Biochemist: The target is release factor glutamine methyltransferase: MRVISGKAKGHKLKTIEGFQTRPTTDRIKETLFNMIAFDLPQCQFLDLFSGSGAIGIEALSRGAQQCIFVEKSKKACEIIIENLEHTKLQQYAVLLQKDVEEALSLLKLQQKKFDIIFLDPPYQSVLAEEVCSKIVEYGLLKQQGYIIWERSAQIQRKEICGLNMVKEKNYKTTVMTFLALEEKEV

The starting minibinder is: MAKTLKELYRARQEQGGIPGISFKKRSDNRWILIFIDEKDNQYDYELEQNEKGKYELLREEKKEQ

Backbone model:
């Protein structure tokens, strides 16, 4: 996998060998980042279930002000650190070696808010809906921000209280769902 | 001895805990690598980056609350 555009364009990124990780292909990453390109400069980006950090690193390369990477695996965290050093983007990164629930609780206490939150939880996991619900409950998404949920096409999306689906892109086996905060009724 | 960020991370992990990690650039060749363990203890590694892009540890400080 490679950084596609921005400050670190063309750098090769190390990937994770083993189970529990689903790397996004270069084609899918390119299409995603083309759709969000105008929102990236100076944004606050949260990369949940970061894996090798490919998504957050692309965001940083394209001008995100900061990316917080959340990854529980020690091996994956070492790869994230190595990729950040190789791309020279480490000064814009925070890495939380925690499970996502613990990380979200910490970010709530710090009163953090994000422009873009990306999540790619393990396949067939109800965890994505719980994570999205906590993002809303904890106030972690800026009013104009959105969540990007990468899922298998086999996983049926359920409605999530407080969030509207604003866009969805299908790539045969992978779906990218964009969720934004509901406007409250007066 | 000069080390990569990955080597510094591994060395800290061998002392226990699962650190929160952030990086601050102070100048062209000066960095602070910050570890925060699961008990919220903070450890600052003051680093000098050499021309090969590796880091020399200048000072390690455990921050008191």
């Amino acid at each position: 996998m490679r950084v596609i555009s921005g400050k670190a364009k063309g750098h090769k990124l190390k990937t994770i060998e083993g189970f529990q990780t689903r790397p996004t292909t270069d084609r899918i990453k390119e299409t995603l980042f083309n759709m969000i390109a105008f929102d990236l400069p100076q944004c606050q980006f949260l990369d949940l279930f970061s894996g090798s950090g490919a998504i957050g690193i692309e965001a940083l390369s394209r001008g995100a002000q900061q990316c917080i990477f959340v990854e529980k695996s020690k091996k994956a965290c070492e790869i994230i650190i190595e990729n950040l050093e190789h791309t020279k983007l480490q000064q814009y990164a925070v890495l939380l070696q925690k499970d996502v629930e613990e990380a979200l609780s910490l970010l709530k206490l710090q009163q953090k808010k994000f422009d873009i939150i990306f999540l790619d939880p393990p396949y067939q996991s109800v965890l994505a809906e719980e994570v999205c619900s906590k993002i809303v409950e904890y106030g972690l998404l800026k009013q104009q921000g959105y969540i990007i949920w990468e899922r298998s096409a086999q996983i049926q999306r359920k409605e999530i209280c407080g969030l509207n689906m604003v866009k969805e892109k299908n790539y045969k086996t992978t779906v990218m769902t964009f969720l934004a905060l509901e406007e409250k009724e007066v | 001895m000069a080390k990569t960020l990955k080597e510094l991370y591994r060395a800290r992990q061998e002392q226990g805990g699962i650190p929160g990690i952030s990086f601050k650039k102070r100048s062209d060749n000066r960095w602070i690598l910050i570890f925060i363990d699961e008990k919220d203890n903070q450890y600052d590694y003051e680093l000098e980056q050499n021309e090969k892009g590796k880091y020399e540890l200048l000072r390690e400080e455990k921050k008191e609350q």

Structural biologist: Every structure and binding outcome we discuss is computed, not measured.

Biochemist: Assume F23S and K25T are introduced into the binder. Is binding predicted to drop?

Structural biologist: Yes, sharply. F23 and K25, on the binder's first strand, rest against target Q90 and Q91 respectively. With small polar replacements, the binder has no reliable placement. Lost packing is a plausible cause, and the starting design remains our baseline.

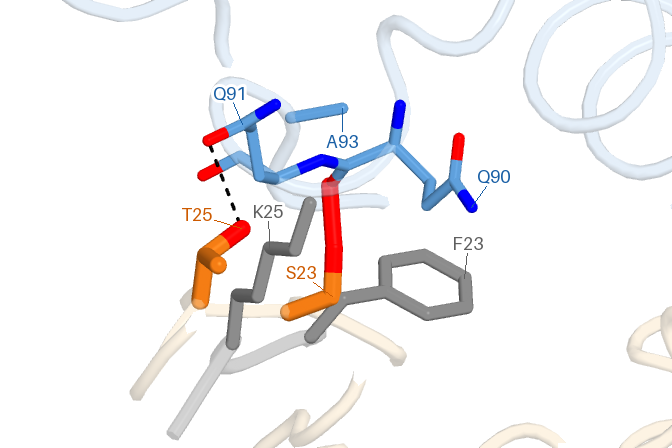
F23S and K25T near target Q90, Q91 and A93, with old side chains gray, new ones orange and target residues blue. These views use one predicted model apiece and draw its polar contacts as dashes; the discussion ignores those that don't recur across predictions.

Biochemist: Next comes N50D. What happens to binding?

Structural biologist: Predicted binding stays put. Neither asparagine nor aspartate at this third-strand position holds a contact with the target, and the substitution is not kept.

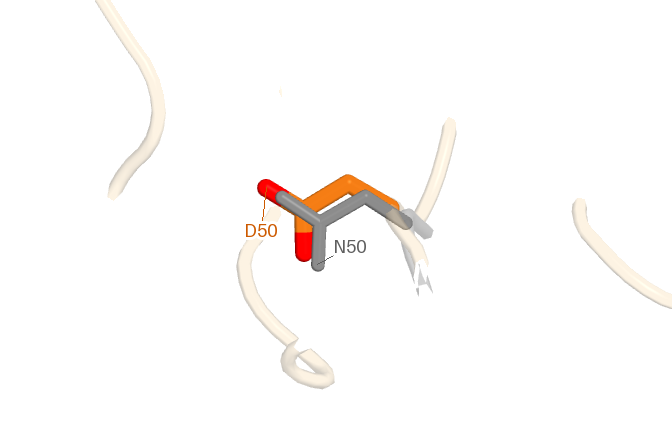
N50D, with no target residue close enough to draw.

Biochemist: Would a variant with G20M, I21V and R59K bind less well than the baseline?

Structural biologist: No, it is predicted to bind better, and becomes the baseline. On the first strand, G20 only grazes target L95, whereas methionine lies against target V94 and L96. V21 keeps the backbone hydrogen bond to target L95 but gives up packing there, which binder Y9 picks up. Position 59 makes no lasting contact either way. Covering hydrophobic surface with methionine may explain the gain, though no substitution is tested alone.

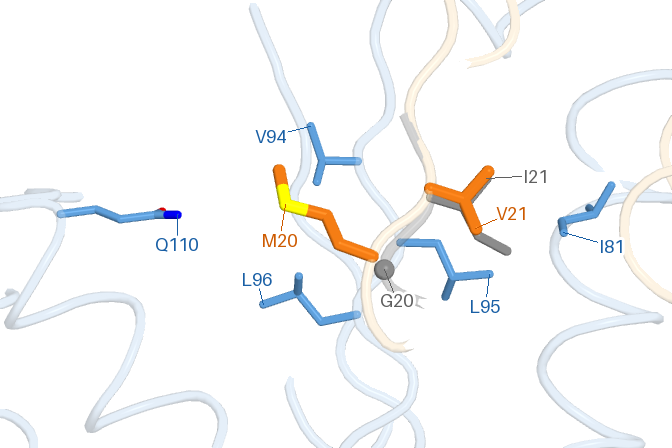
G20M and I21V with target I81, V94, L95 and L96.

Biochemist: Suppose L5N and W31L go in. Does predicted binding fall?

Structural biologist: Yes, steeply, so both are discarded. L5, on the binder's helix, sits against target E85 and Q90, while W31, on its second strand, covers target Q90 and Q91. The variant cannot be placed with confidence, perhaps because polar asparagine and the smaller leucine cannot supply that packing.

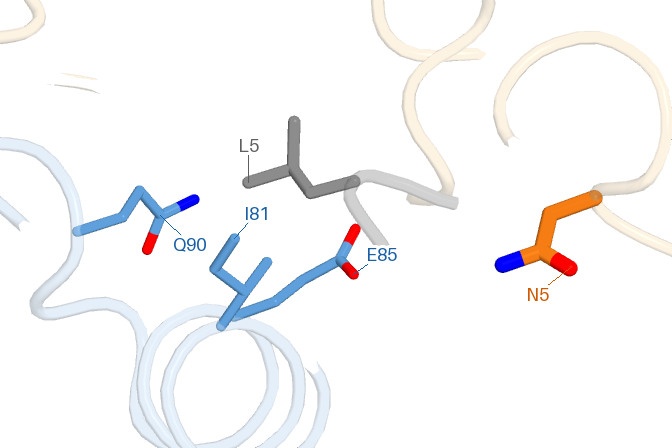
L5N, laid onto the earlier design's pose, with target I81, E85 and Q90.

Biochemist: What do V21A and Y55M do to binding?

Structural biologist: Predicted binding decreases greatly, and the baseline stands. Alanine preserves the backbone bond to target L95, but methionine loses the hydrogen bond from Y55, on the binder's fourth strand, to target Q90. That loss may matter, as may the reduced bulk at position 21.

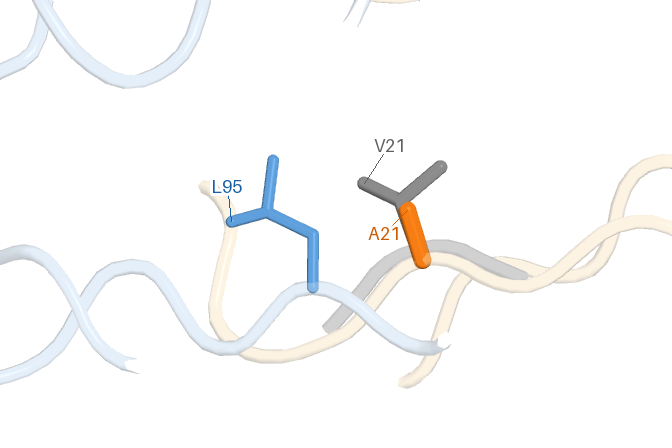
V21A beside target L95.

Biochemist: Would Q13L with F23Q bind less well than the baseline?

Structural biologist: Yes, far less well in the prediction, so neither stays. Binder Q13 hydrogen-bonds to target Q97, which a leucine side chain cannot do, and F23Q removes the ring lying against target Q90. No dependable arrangement emerges for the variant, so its contacts are unknown.

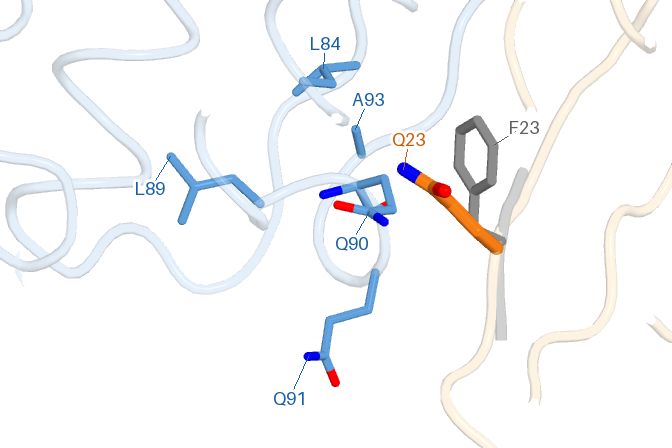
F23Q, laid onto the earlier design's pose, with target Q90, Q91 and A93.

Biochemist: Assume this round brings L5Y and R10K. Is binding predicted to drop?

Structural biologist: Yes, and the pair is set aside. Y5 retains leucine's contacts and adds target I81. K10 still touches target E78 but lacks arginine's salt bridge, and binder S22 loses contact with target V94. The bulkier ring may fit less comfortably, but this round cannot separate the substitutions.

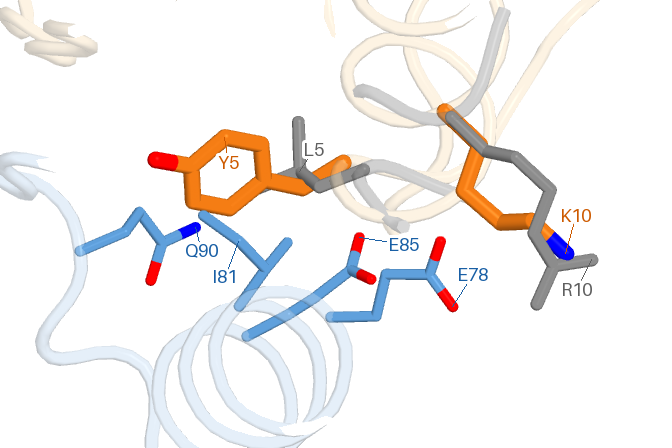
L5Y and R10K with target E78, I81, E85 and Q90.

Biochemist: What happens to binding with P19V?

Structural biologist: It is predicted to increase, and V19 joins the baseline. Both proline and valine form a backbone hydrogen bond with target Q97 and lean on target K98, while binder Y9 loses its contact with target L95. The contacts do not explain the gain; valine's preference for strands might.

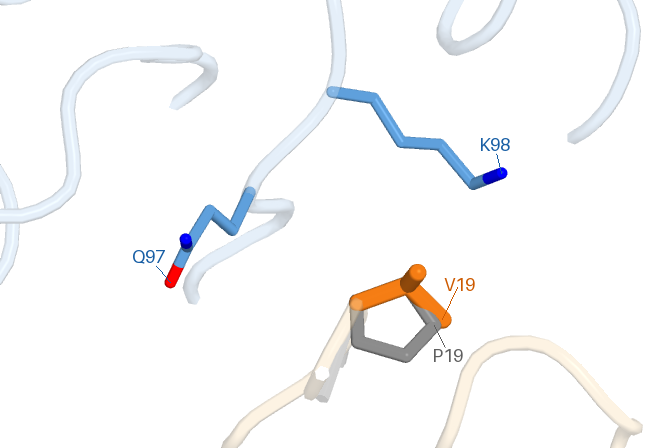
P19V beside target Q97 and K98.

Biochemist: Would the L5S, V21N and F23Y variant bind less well?

Structural biologist: Yes, computed binding is much weaker, so none is kept. S5 hydrogen-bonds to target E85 but loses leucine's packing against E85 and Q90. N21 keeps the backbone bond to target L95 while its packing shifts from L95 to I81. Y23 stays against target Q90 and gains packing and a hydrogen bond with E85. New polar contacts seem a poor exchange for hydrophobic ones here.

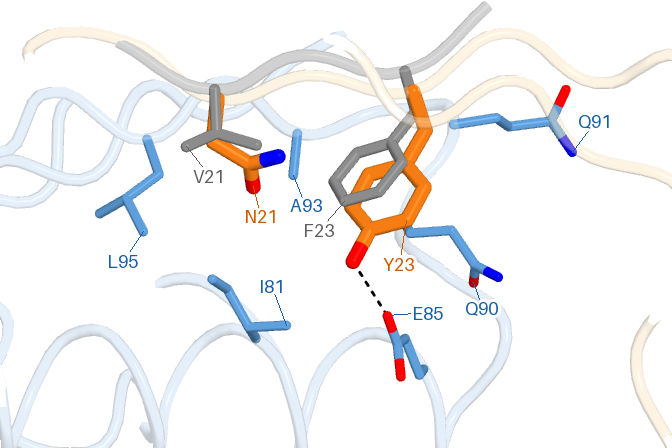
V21N and F23Y with target I81, E85, Q90 and L95.

Biochemist: Suppose L5I, K6F and G53I are introduced. Is a drop expected?

Structural biologist: Yes, a large one, leaving the baseline unchanged. I5 adds contact with target I81. F6 lies against target E78 and E82 but loses lysine's salt bridge to E82, and position 53 still only brushes target E85. Elsewhere, binder F23 and W31 gain contacts with target Q91, but W31 and Y55 let go of target Q90, and V19 of target K98. That suggests a broadly disturbed fit.

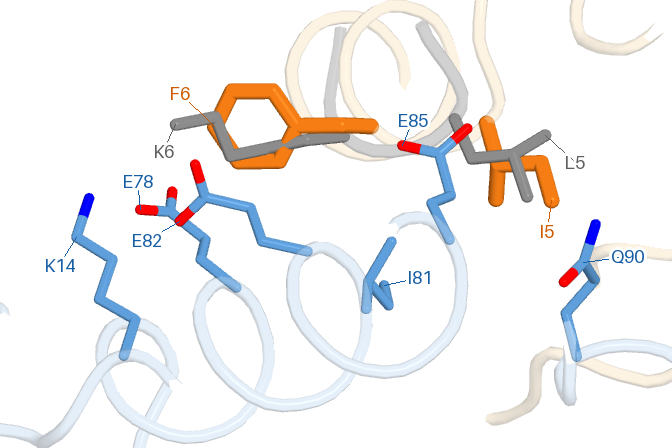
L5I and K6F with target E78, I81, E82, E85 and Q90.

Biochemist: Now take R10K with G17E. How does binding respond?

Structural biologist: Predicted binding increases, and both enter the baseline. K10 again trades the salt bridge with target E78 for simple packing. In the binder's loop, G17 has no stable contact, whereas glutamate forms a salt bridge with target K74 and a hydrogen bond with Q97. Binder I18 also gains a backbone hydrogen bond to Q97. These loop contacts plausibly help, although G17E is never tested alone.

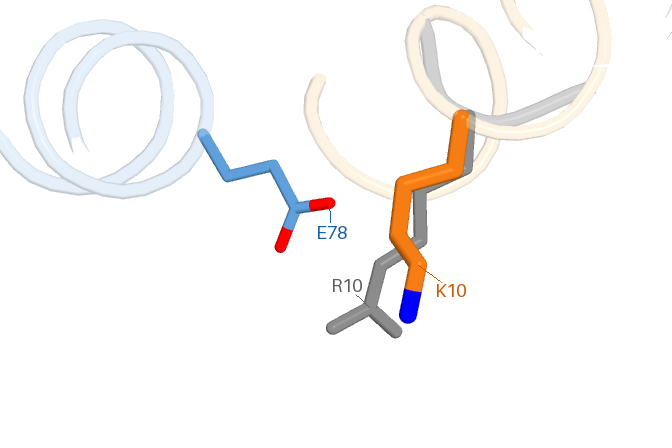
R10K beside target E78.

Biochemist: Would V19S bind less well than that baseline?

Structural biologist: No, about as well by prediction, and it is not adopted. Serine keeps the backbone bond to target Q97 but loses packing against K98, while binder S22 gains contact with target V94. Binder E17 also loses its links to target K74 and Q97, so those may be dispensable.

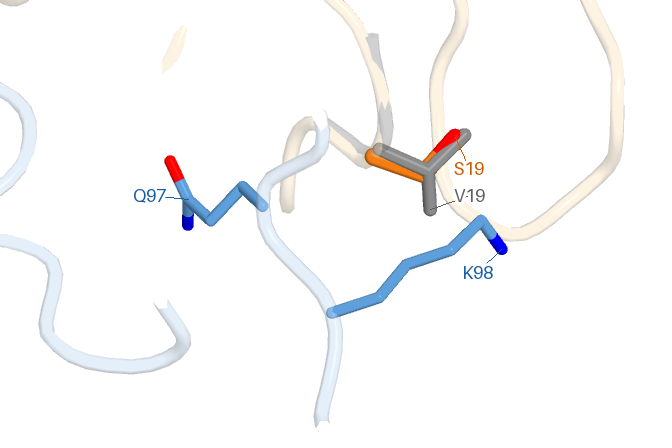
V19S with target Q97 and K98.

Biochemist: Assume L5F, Y9F and F23Y go in. Is binding predicted to fall?

Structural biologist: Yes, a long way, so the baseline holds. F5 and Y23 keep their predecessors' contacts. F9 sits against target C77, E78 and I81 but lacks tyrosine's hydroxyl and loses the hydrogen bond to Q97. Binder E17 and Y55 lose their polar contacts too. The missing hydroxyl could contribute, as could extra bulk at positions 5 and 23.

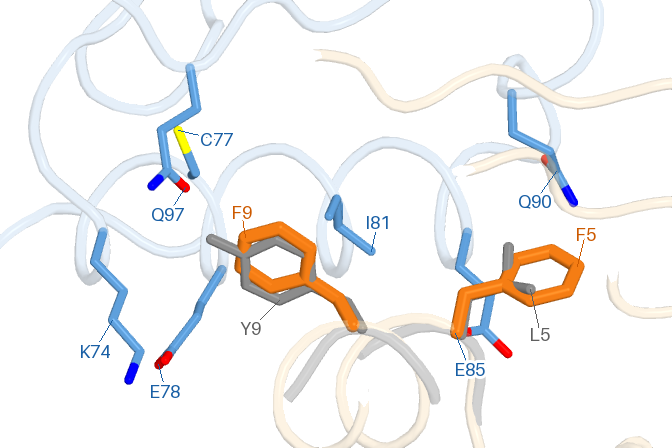
L5F and Y9F with target C77, E78, I81, E85, Q90 and Q97.

Biochemist: What does E38K do to binding?

Structural biologist: Modelled binding stays level, and E38 is retained. This binder loop position makes no persistent target contact with either charge. Binder E17 again parts from target K74 and Q97 without evident cost.

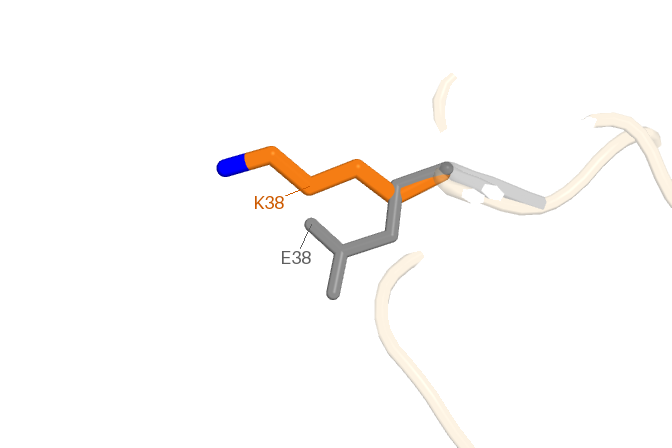
E38K, with no target residue near enough to show.

Biochemist: Would F23N with K25T bind less well than the baseline?

Structural biologist: Yes, it is predicted to bind far less well, and is dropped. N23 loses the ring's contact with target Q90 and only skims Q91, while T25 loses lysine's packing against Q91. Binder L5 gains target I81, and E17 loses its bond to target Q97. Shorter side chains apparently cover the glutamines poorly, though each substitution's share is unknown.

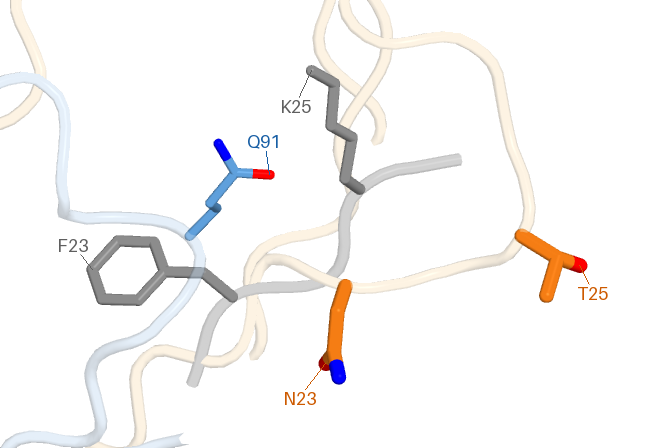
F23N and K25T near target Q91, with the old binder laid onto the new pose.

Biochemist: Suppose K6A is introduced. Is binding expected to drop?

Structural biologist: No, it is expected to stay level, so K6 remains. Alanine still touches target E82, giving up the salt bridge but also removing a positive charge near target K14, effects that may cancel. Binder Y9 gains a hydrogen bond to the backbone of target K74, while E17 loses its bond to target Q97.

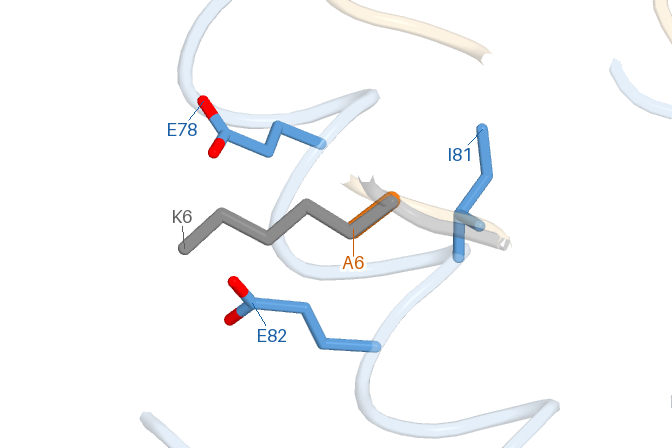
K6A with target E78, I81 and E82.

Biochemist: Which design comes out best overall?

Structural biologist: The one carrying R10K, G17E, P19V, G20M, I21V and R59K. It is predicted to bind far better than the start, with a confidently modelled interface: MAKTLKELYKARQEQGEIVMVSFKKRSDNRWILIFIDEKDNQYDYELEQNEKGKYELLKEEKKEQ

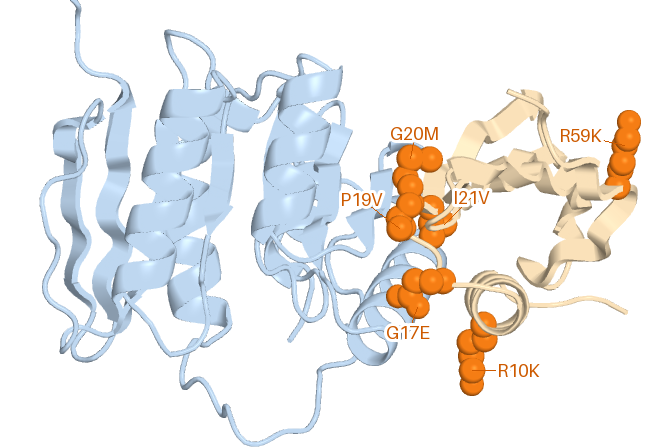
The whole final complex, with the target pale blue, the binder pale orange and side chains that differ from the start as orange spheres.

Biochemist: So what does this target want from a binder?

Structural biologist: The predictions favor a strand whose backbone pairs with target L95 and Q97 through binder positions 21 and 19, with valine at both and a hydrophobic side chain at 20 covering target V94 and L96. Serine also serves at 19. On the binder's helix, they favor L5 against target E85 and Q90, Y9 against target I81, and hydrogen bonds from Y9 and Q13 to target Q97. Around target Q90 and Q91, they favor the binder's aromatic F23, W31 and Y55 and its long K25. Glutamate at binder position 17 may help, though its contacts come and go, and the salt bridges from positions 6 and 10 look optional.

They argue against small or polar replacements at binder positions 5, 21 and 23, aromatic rings at 5, and removing the hydroxyls of Y9 and Y55. Those warnings all come from combined substitutions, so each is an inference.